The target was the phosphocarrier protein HPr from Actinomycetota.

Target sequence: MISKNMVVQAGVGLHARPAAEFSQIAAAAPCEVLVGRIGGAQVKANSPLRLLTLKIKQGEEITVSLNTDDNALAQSLFEKLSTALVDK

Starting nanobody, numbered sequentially along the chain: QVQLVESGGGLVQAGASLRLSCAASGSLAGSKNSFMGWYRQAPGKQRELVAAIDSADGETNYADSVKGRFTISRDRAKNMVYLQMNSLKPEDTAVYYCNFNVYLSDRSIDSWGQGTQVTVSS

Predicted starting complex, target first:
Amino acid sequence: MISKNMVVQAGVGLHARPAAEFSQIAAAAPCEVLVGRIGGAQVKANSPLRLLTLKIKQGEEITVSLNTDDNALAQSLFEKLSTALVDK
Amino acid sequence: QVQLVESGGGLVQAGASLRLSCAASGSLAGSKNSFMGWYRQAPGKQRELVAAIDSADGETNYADSVKGRFTISRDRAKNMVYLQMNSLKPEDTAVYYCNFNVYLSDRSIDSWGQGTQVTVSS
């Protein structure tokens, strides 16, 4: 299990497009992706509606956890996932 | 691609009810990989989620501030989504936007309506 904290910079927070794109990347990943508030309970990130339950607003931090011990895979996934969290 | 038209807004007194409607039209794929929602934006504030509904299984999500008062529903046959707003409060005053998201394996589609004003007077 490899984890990283990320800031959700997108104006709508982890909702709408950010939630849709983040969940698409998570669903396509070769390992399970979990997401939650810092220090909070985590949910599976492969459904946009589960991400909406976190109620993450612009500027808030999340913890992203990957069920893998492969550091190269983890770095690649963190980079992809972070792209969903900014405005286009 | 997708055009969204909101209706049903207006000026009401606190405690009243309103029902918002959102009609989706255009080249919708009919994809199950989609969700619709209502967002609102008050002057000087960020746009915030009010309620969302998944197209495939009808799973819903609500902001804490509206739970128990608002209900989102969808009519797939008419490509409509509704927001029933009960027990309205002055803090519910905002422009309400319909949002449609289609997430395909090679792209996502994010569409917004023009907004409908809801004003709740004390």
């Amino acid at each position: 299990m490899i984890s990283k904290n990320m800031v959700v910079q997108a104006g709508v927070g982890l909702h709408a497009r950010p939630a849709a794109e983040f969940s698409q990347i998570a669903a396509a990943a070769p390992c399970e992706v979990l997401v939650g508030r810092i220090g909070g309970a985590q949910v599976k990130a492969n459904s946009p509606l589960r991400l909406l339950t976190l109620k993450i607003k612009q500027g808030e931090e999340i913890t992203v956890s990957l069920n893998t011990d492969d550091n190269a895979l983890a770095q690649s996934l963190f980079e992809k996932l972070s792209t969903a969290l900014v405005d286009k | 691609q997708v055009q969204l038209v909101e209706s049903g807004g207006g000026l009401v007194q606190a405690g009243a009810s309103l029902r918002l409607s959102c009609a989706a039209s255009g080249s919708l794929a009919g994809s199950k990989n989609s969700f619709m929602g209502w967002y609102r934006q008050a002057p000087g504030k960020q746009r915030e989620l009010v309620a969302a509904i998944d197209s495939a299984d009808g799973e819903t999500n609500y902001a804490d501030s509206v739970k128990g008062r608002f209900t989102i529903s969808r009519d797939r046959a008419k490509n409509m989504v509704y927001l029933q707003m009960n027990s309205l409060k002055p803090e519910d005053t905002a422009v309400y936007y319909c949002n449609f998201n289609v997430y395909l394996s090679d792209r996502s589609i994010d569409s917004w309506g023009q907004g409908t004003q809801v004003t709740v007077s004390s």

All structures and binding effects described here were computed, and none was measured.

## Mutant 1: Asp106Gly

Asp106, in the binder's CDR3 loop, made no steady contact with the target. Relative to the baseline (the best design so far, here the starting one), Asp106Gly was predicted to bind worse and was discarded. The mutant could not be placed reliably on the target. Glycine may have loosened the loop, but the contacts offered no explanation.

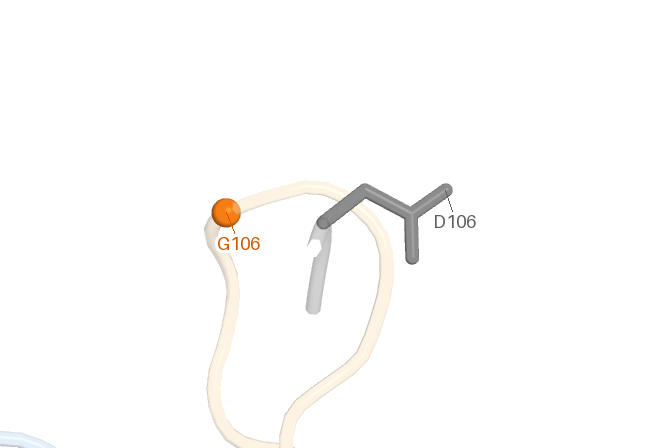
Asp106Gly, with the old side chain in gray and the new residue in orange; target residues, blue in the close-ups, are too distant to appear. The close-ups each come from a single predicted structure, whose polar contacts are dashed; the text goes by what most predictions agree on, which may be fewer bonds.

## Mutant 2: Ala52Glu

The binder's Ala52, in CDR2, only grazed target Leu52. When it became glutamate, predicted affinity fell. No dependable binding geometry emerged, perhaps because a long, charged side chain was poorly suited to a hydrophobic neighbor.

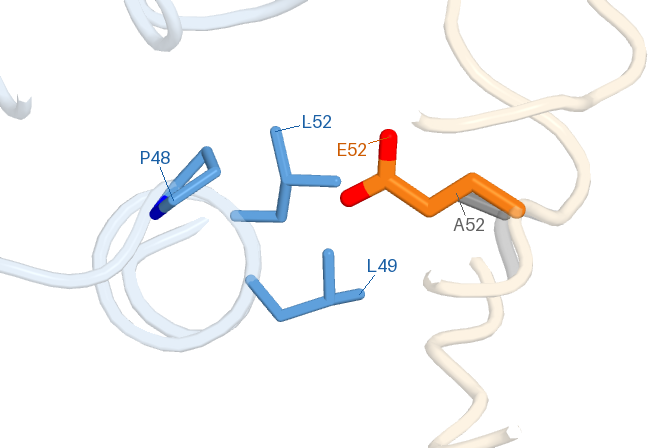
Ala52Glu overlaid on the baseline pose, with target Pro48, Leu49 and Leu52.

## Mutant 3: Asp110Ile

Asp110, in CDR3, packed against target Arg17. With Asp110Ile introduced, the computed affinity dropped. The mutant's contacts were uncertain, but removing a negative charge beside an arginine plausibly cost some electrostatic attraction.

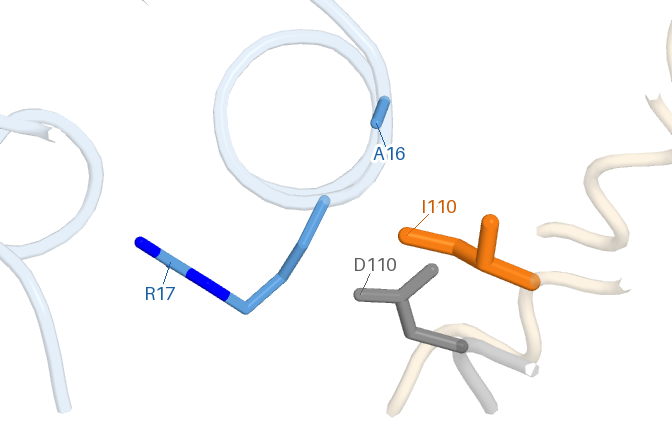
Asp110Ile, with target Ala16 and Arg17.

## Mutant 4: Asn101Ser

Asn101, also in CDR3, rested on target Ala16. In predicted binding, the Asn101Ser mutant was impaired. Its position on the target was unresolved; serine may have been too short to stand in for the amide.

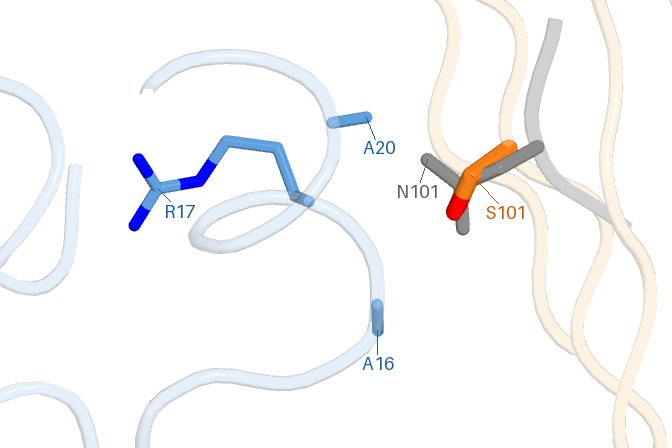
Asn101Ser, with target Ala16, Arg17 and Ala20.

## Mutant 5: Asp110Leu

The aspartate beside target Arg17 was next replaced with leucine. The predicted affinity conferred by Asp110Leu trailed that of the baseline, and no trustworthy complex was obtained. Two differently branched hydrocarbons had now fared alike, suggesting that the loss of charge or polarity mattered more than shape.

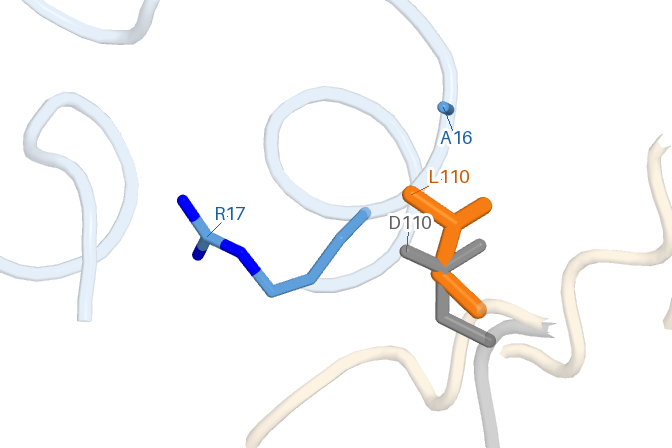
Asp110Leu overlaid on the baseline pose, with target Ala16 and Arg17.

## Mutant 6: Tyr103Asp

The ring of Tyr103, in CDR3, lay against target Gln24 and Pro48. Tyr103Asp was predicted to bind less well than the baseline. Although the mutant could not be positioned with confidence, a small, charged side chain seemed a poor replacement for a broad packing surface.

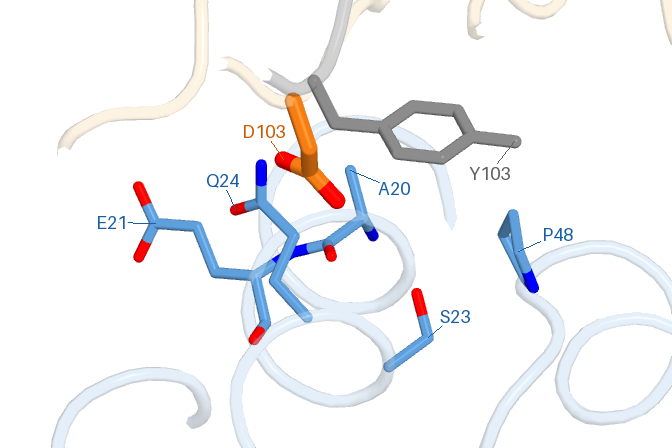
Tyr103Asp overlaid on the baseline pose, with target Ala20, Glu21, Ser23, Gln24 and Pro48.

## Mutant 7: Asp54Trp

Asp54, in CDR2, packed on target Leu49. Changing it to tryptophan lowered the predicted affinity and left the binding mode unclear. A nonpolar group can suit a neighboring leucine, but the rigid indole may have been too bulky.

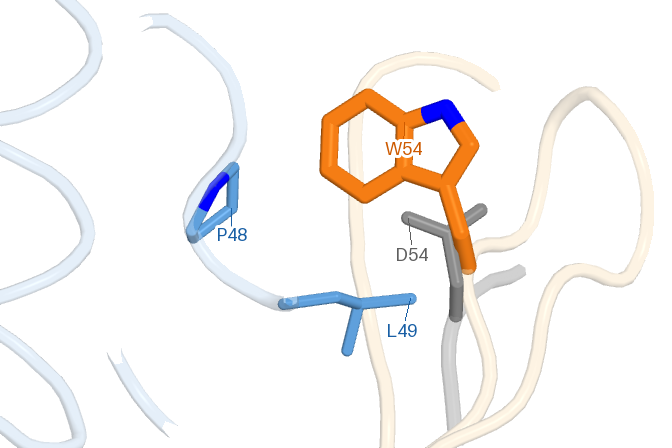
Asp54Trp, with target Pro48 and Leu49.

## Mutant 8: Phe35Trp

Phe35, in CDR1, sat on a hydrophobic patch formed by target Ala16, Ala20, Pro48 and Leu49. With Phe35Trp introduced, the modelled affinity fell. No reliable arrangement was found, possibly because an already enclosed site had little room for a second ring.

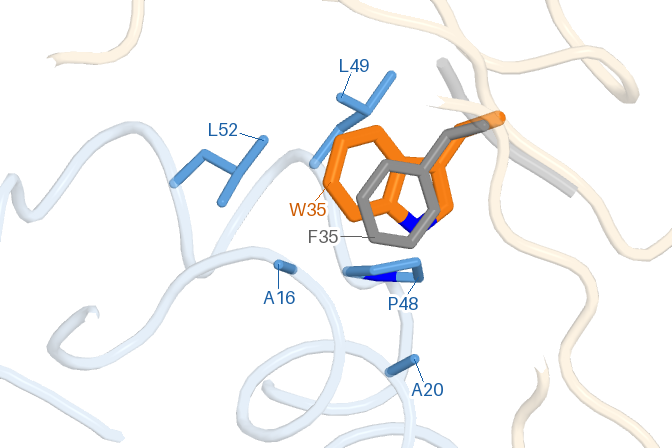
Phe35Trp, with target Ala16, Ala20, Pro48, Leu49 and Leu52.

## Mutant 9: Ala52Phe

The binder's Ala52, in marginal contact with target Leu52, was enlarged to phenylalanine. Predicted binding was impaired, and the mutant's placement was uncertain. Since charged and aromatic replacements had both lost ground, limited space was a plausible common cause.

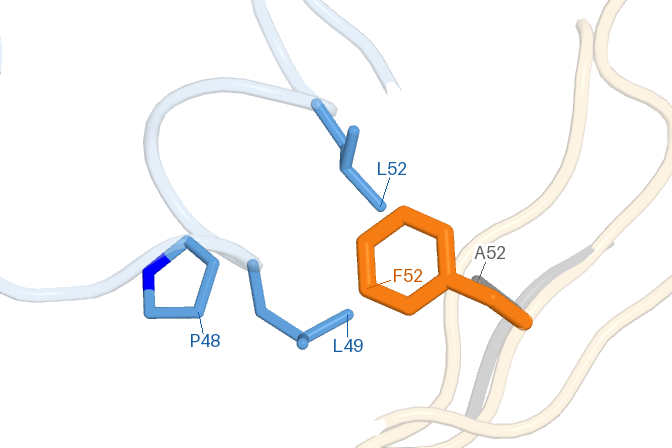
Ala52Phe overlaid on the baseline pose, with target Pro48, Leu49 and Leu52.

## Mutant 10: Phe35Tyr

Phe35Tyr added a hydroxyl to the ring lying on target Ala16, Ala20, Pro48 and Leu49. The computed affinity trailed that of the baseline, and no well-defined complex resulted. A buried hydroxyl needs a hydrogen-bond partner and may not have found one in this background.

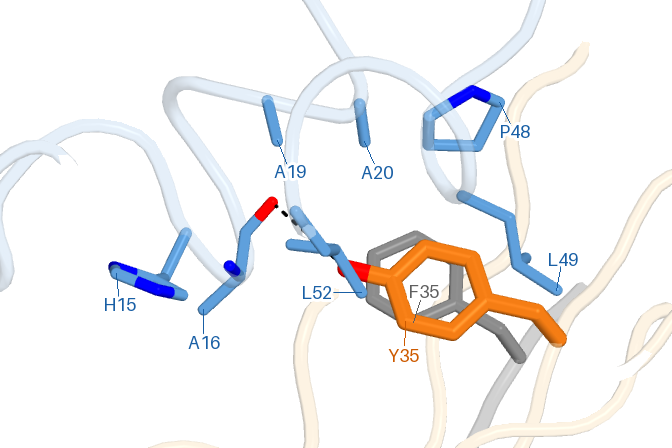
Phe35Tyr, with nearby target residues including Ala16, Ala20, Pro48 and Leu49.

## Mutant 11: Ser108Gly

Ser108, in CDR3, formed a hydrogen bond with target Glu21. Relative to the baseline, Ser108Gly was expected to bind about the same, and it was not kept. The mutant's geometry was doubtful, but the tolerated loss of the hydroxyl suggested that this bond contributed little.

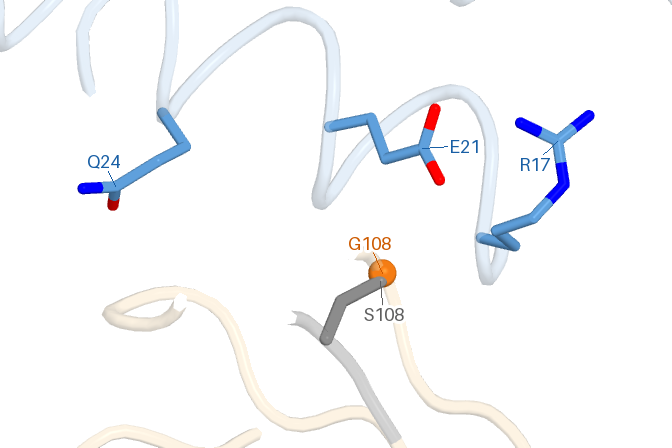
Ser108Gly, with target Arg17, Glu21 and Gln24.

## Mutant 12: Ser108Val

The same serine, hydrogen-bonded to target Glu21, was changed to valine. Predicted affinity rose sharply, and this mutant became the baseline.

Val108 packed on target Ala20 and Glu21. Elsewhere, the binder's Tyr39 gained packing on target Ala16 and its Glu59 on target Leu49, while Asn101 lost its contact with Ala16. Because glycine had made little difference, the gain probably came from adding a compact nonpolar group against the target helix, and not merely from removing the hydroxyl.

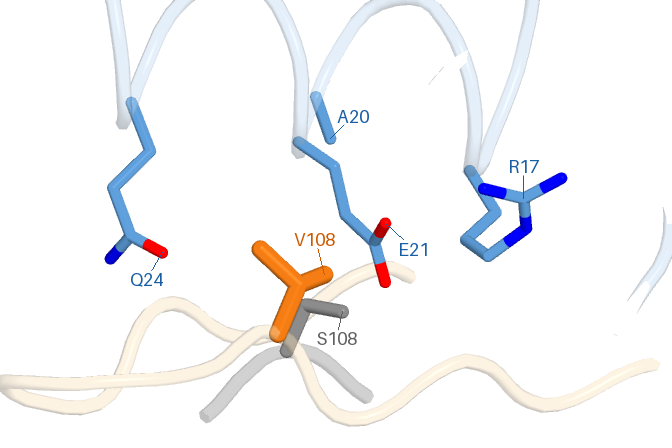
Ser108Val, with target Arg17, Ala20, Glu21 and Gln24.

## Mutant 13: Asp106Gly

In the Val108 baseline, Asp106 just brushed target Gln24. With Asp106Gly introduced, the computed affinity fell steeply, and no credible binding mode was found. So light a contact hardly explained the loss. The results in both backgrounds suggested that the aspartate helped shape CDR3, or that glycine made the loop too flexible.

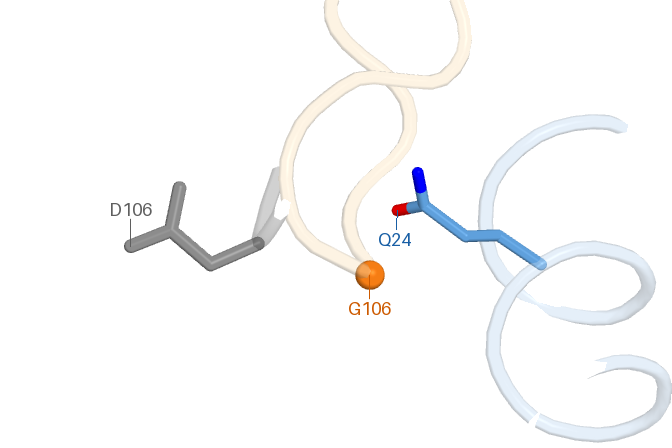
Asp106Gly overlaid on the baseline pose, with target Gln24.

## Mutant 14: Phe35Tyr

Phe35 now packed on target Ala16, Pro48, Leu49 and Leu52. In this background, predicted binding of the Phe35Tyr mutant was essentially unchanged, so phenylalanine stayed.

Tyr35 hydrogen-bonded to the backbone of target Ala16 and touched Ala20 in place of Leu52. The binder's Asn101 gained contacts with target Ala16 and the Arg17 backbone, and its framework Leu49 reached target Leu52, while its Trp112 lost target Val12. The new bond may only have repaid the cost of burying the hydroxyl, a cost that perhaps went unmet in the starting design.

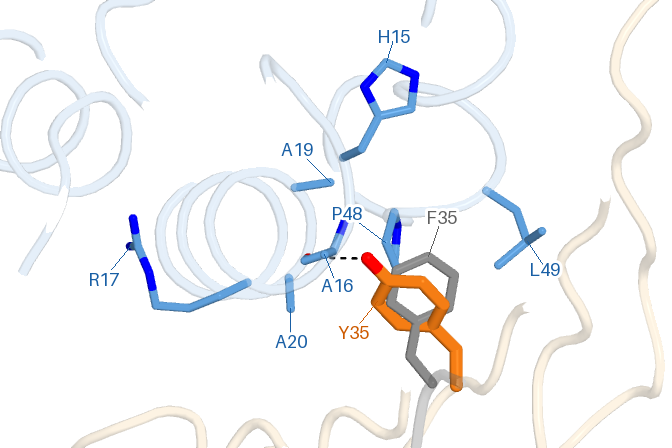
Phe35Tyr, with nearby target residues including Ala16, Arg17, Ala20, Pro48 and Leu49.

## Mutant 15: Tyr103Phe

Tyr103 at this stage packed on target Ala20 and Gln24. The predicted affinity conferred by Tyr103Phe exceeded that of the baseline, and the mutation was carried forward with Val108. Phe103 touched the same residues, so the contacts alone did not explain the gain. The ring probably supplied the useful packing, while the hydroxyl may have been costly to strip of water.

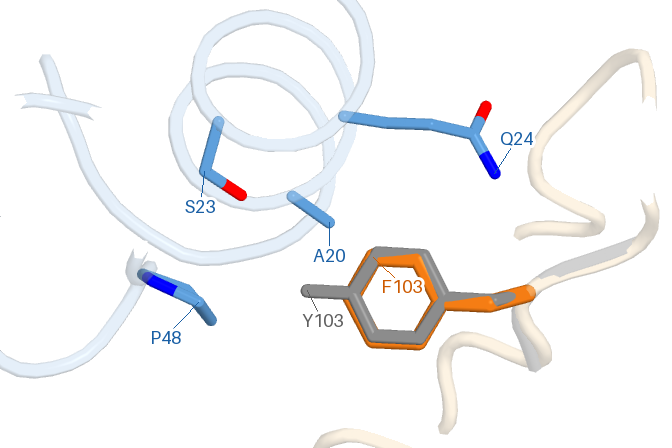
Tyr103Phe, with target Ala20, Ser23, Gln24 and Pro48.

## Mutant 16: Asn61Gly

Asn61, in CDR2, packed on target Leu52. Asn61Gly was predicted to bind about as well as the baseline and was not adopted. Gly61 made only glancing contact with target Leu49, and the binder's Tyr39 took over from Trp112 in touching target Val12. The asparagine's packing appeared to be dispensable.

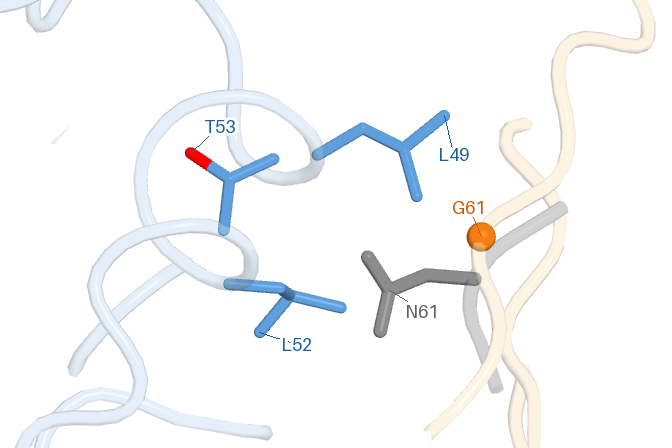
Asn61Gly, with target Leu49, Leu52 and Thr53.

## Mutant 17: Phe103Trp

Phe103, lying against target Ala20 and Gln24, was enlarged to tryptophan. Predicted affinity fell greatly, and phenylalanine was retained.

Trp103 touched target Gln24 and Pro48 but no longer Ala20. The binder's Asn101 regained target Ala16, while Phe35 lost target Leu49. The larger ring may have sat poorly on the helix and disturbed the neighboring hydrophobic packing.

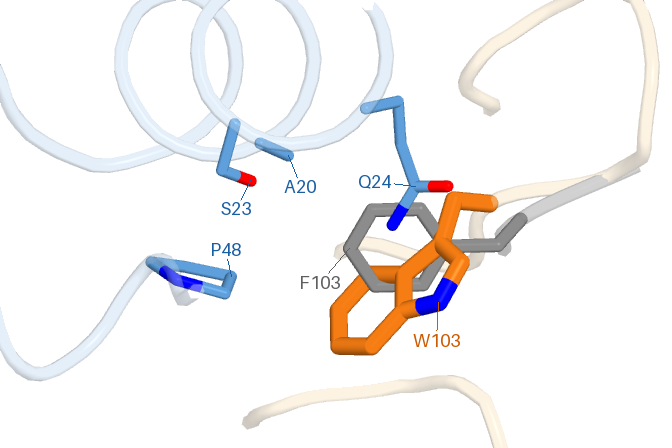
Phe103Trp, with target Ala20, Ser23, Gln24 and Pro48.

## Mutant 18: Asp54Ser

Asp54 still rested on target Leu49. With Asp54Ser introduced, the computed affinity held roughly steady, and the baseline stood. Ser54 kept the same contact, suggesting that the negative charge was unnecessary but that removing it was not enough to help.

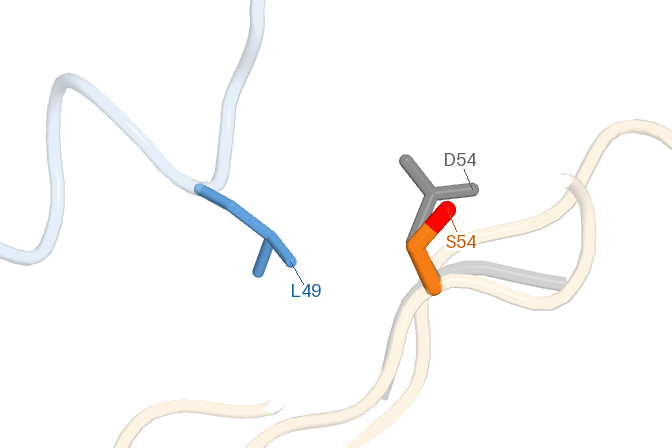
Asp54Ser, with target Leu49.

## Mutant 19: Asp54Leu

The aspartate against target Leu49 was then changed to leucine. In predicted binding, the Asp54Leu mutant was improved, and it became the baseline.

Leu54 packed on target Leu49, and the binder's Phe35 gained contact with target Ala20. Leucine probably offered the hydrophobic surface that aspartate and serine lacked, without the bulk of the tryptophan tried in the starting design.

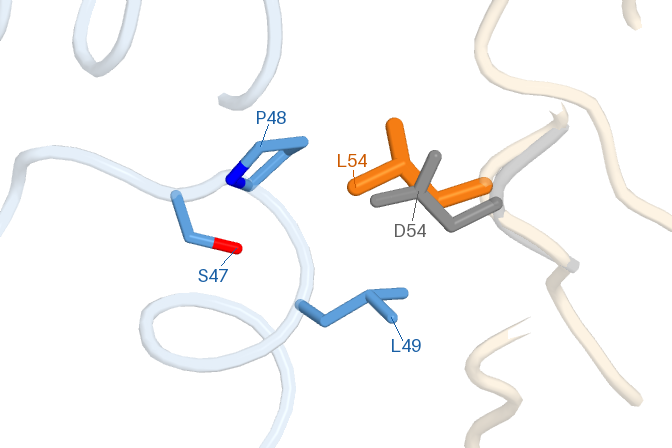
Asp54Leu, with target Ser47, Pro48 and Leu49.

## The final design and the target's preferences

The best design combined Ser108Val, Tyr103Phe and Asp54Leu. It was predicted to bind far better than the starting nanobody, through a confidently modelled interface.

Final sequence: QVQLVESGGGLVQAGASLRLSCAASGSLAGSKNSFMGWYRQAPGKQRELVAAILSADGETNYADSVKGRFTISRDRAKNMVYLQMNSLKPEDTAVYYCNFNVFLSDRVIDSWGQGTQVTVSS

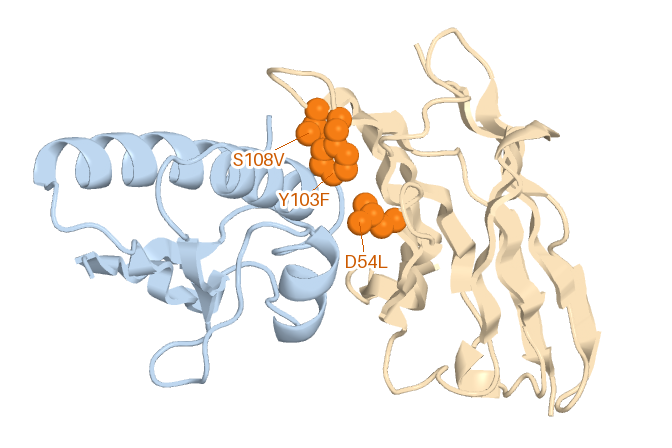
The final complex, with the target in pale blue, the binder in pale orange and the mutated side chains as orange spheres.

The predictions favored close-fitting nonpolar side chains over the target surface formed by Ala16, Ala20, Pro48, Leu49 and Leu52. The binder's Phe35 spanned this patch, with tyrosine at best its equal. Around it, the preferred residues were valine at binder position 108, against target Ala20 and Glu21; phenylalanine at 103, against Ala20, Gln24 and Pro48; and leucine at 54, against Leu49.

The predictions also favored keeping several polar binder residues: Asp110 beside target Arg17, Asn101, which finally hydrogen-bonded to that arginine's backbone, and Asp106, despite its scant contact. Other modelled links went untested by mutation, including hydrogen bonds from the binder's Tyr39 to the target Ala16 backbone and from its Leu104 backbone to target Gln24, and a salt bridge from its Asp64 to target Lys55.

The changes to avoid, according to the predictions, were tryptophan at binder positions 35, 54 and 103, large residues at 52, aspartate at 103, serine at 101, glycine at 106 and aliphatic residues at 110. Greater hydrophobicity was predicted to help only where the side chain appeared to match both the available space and its neighbors on the target.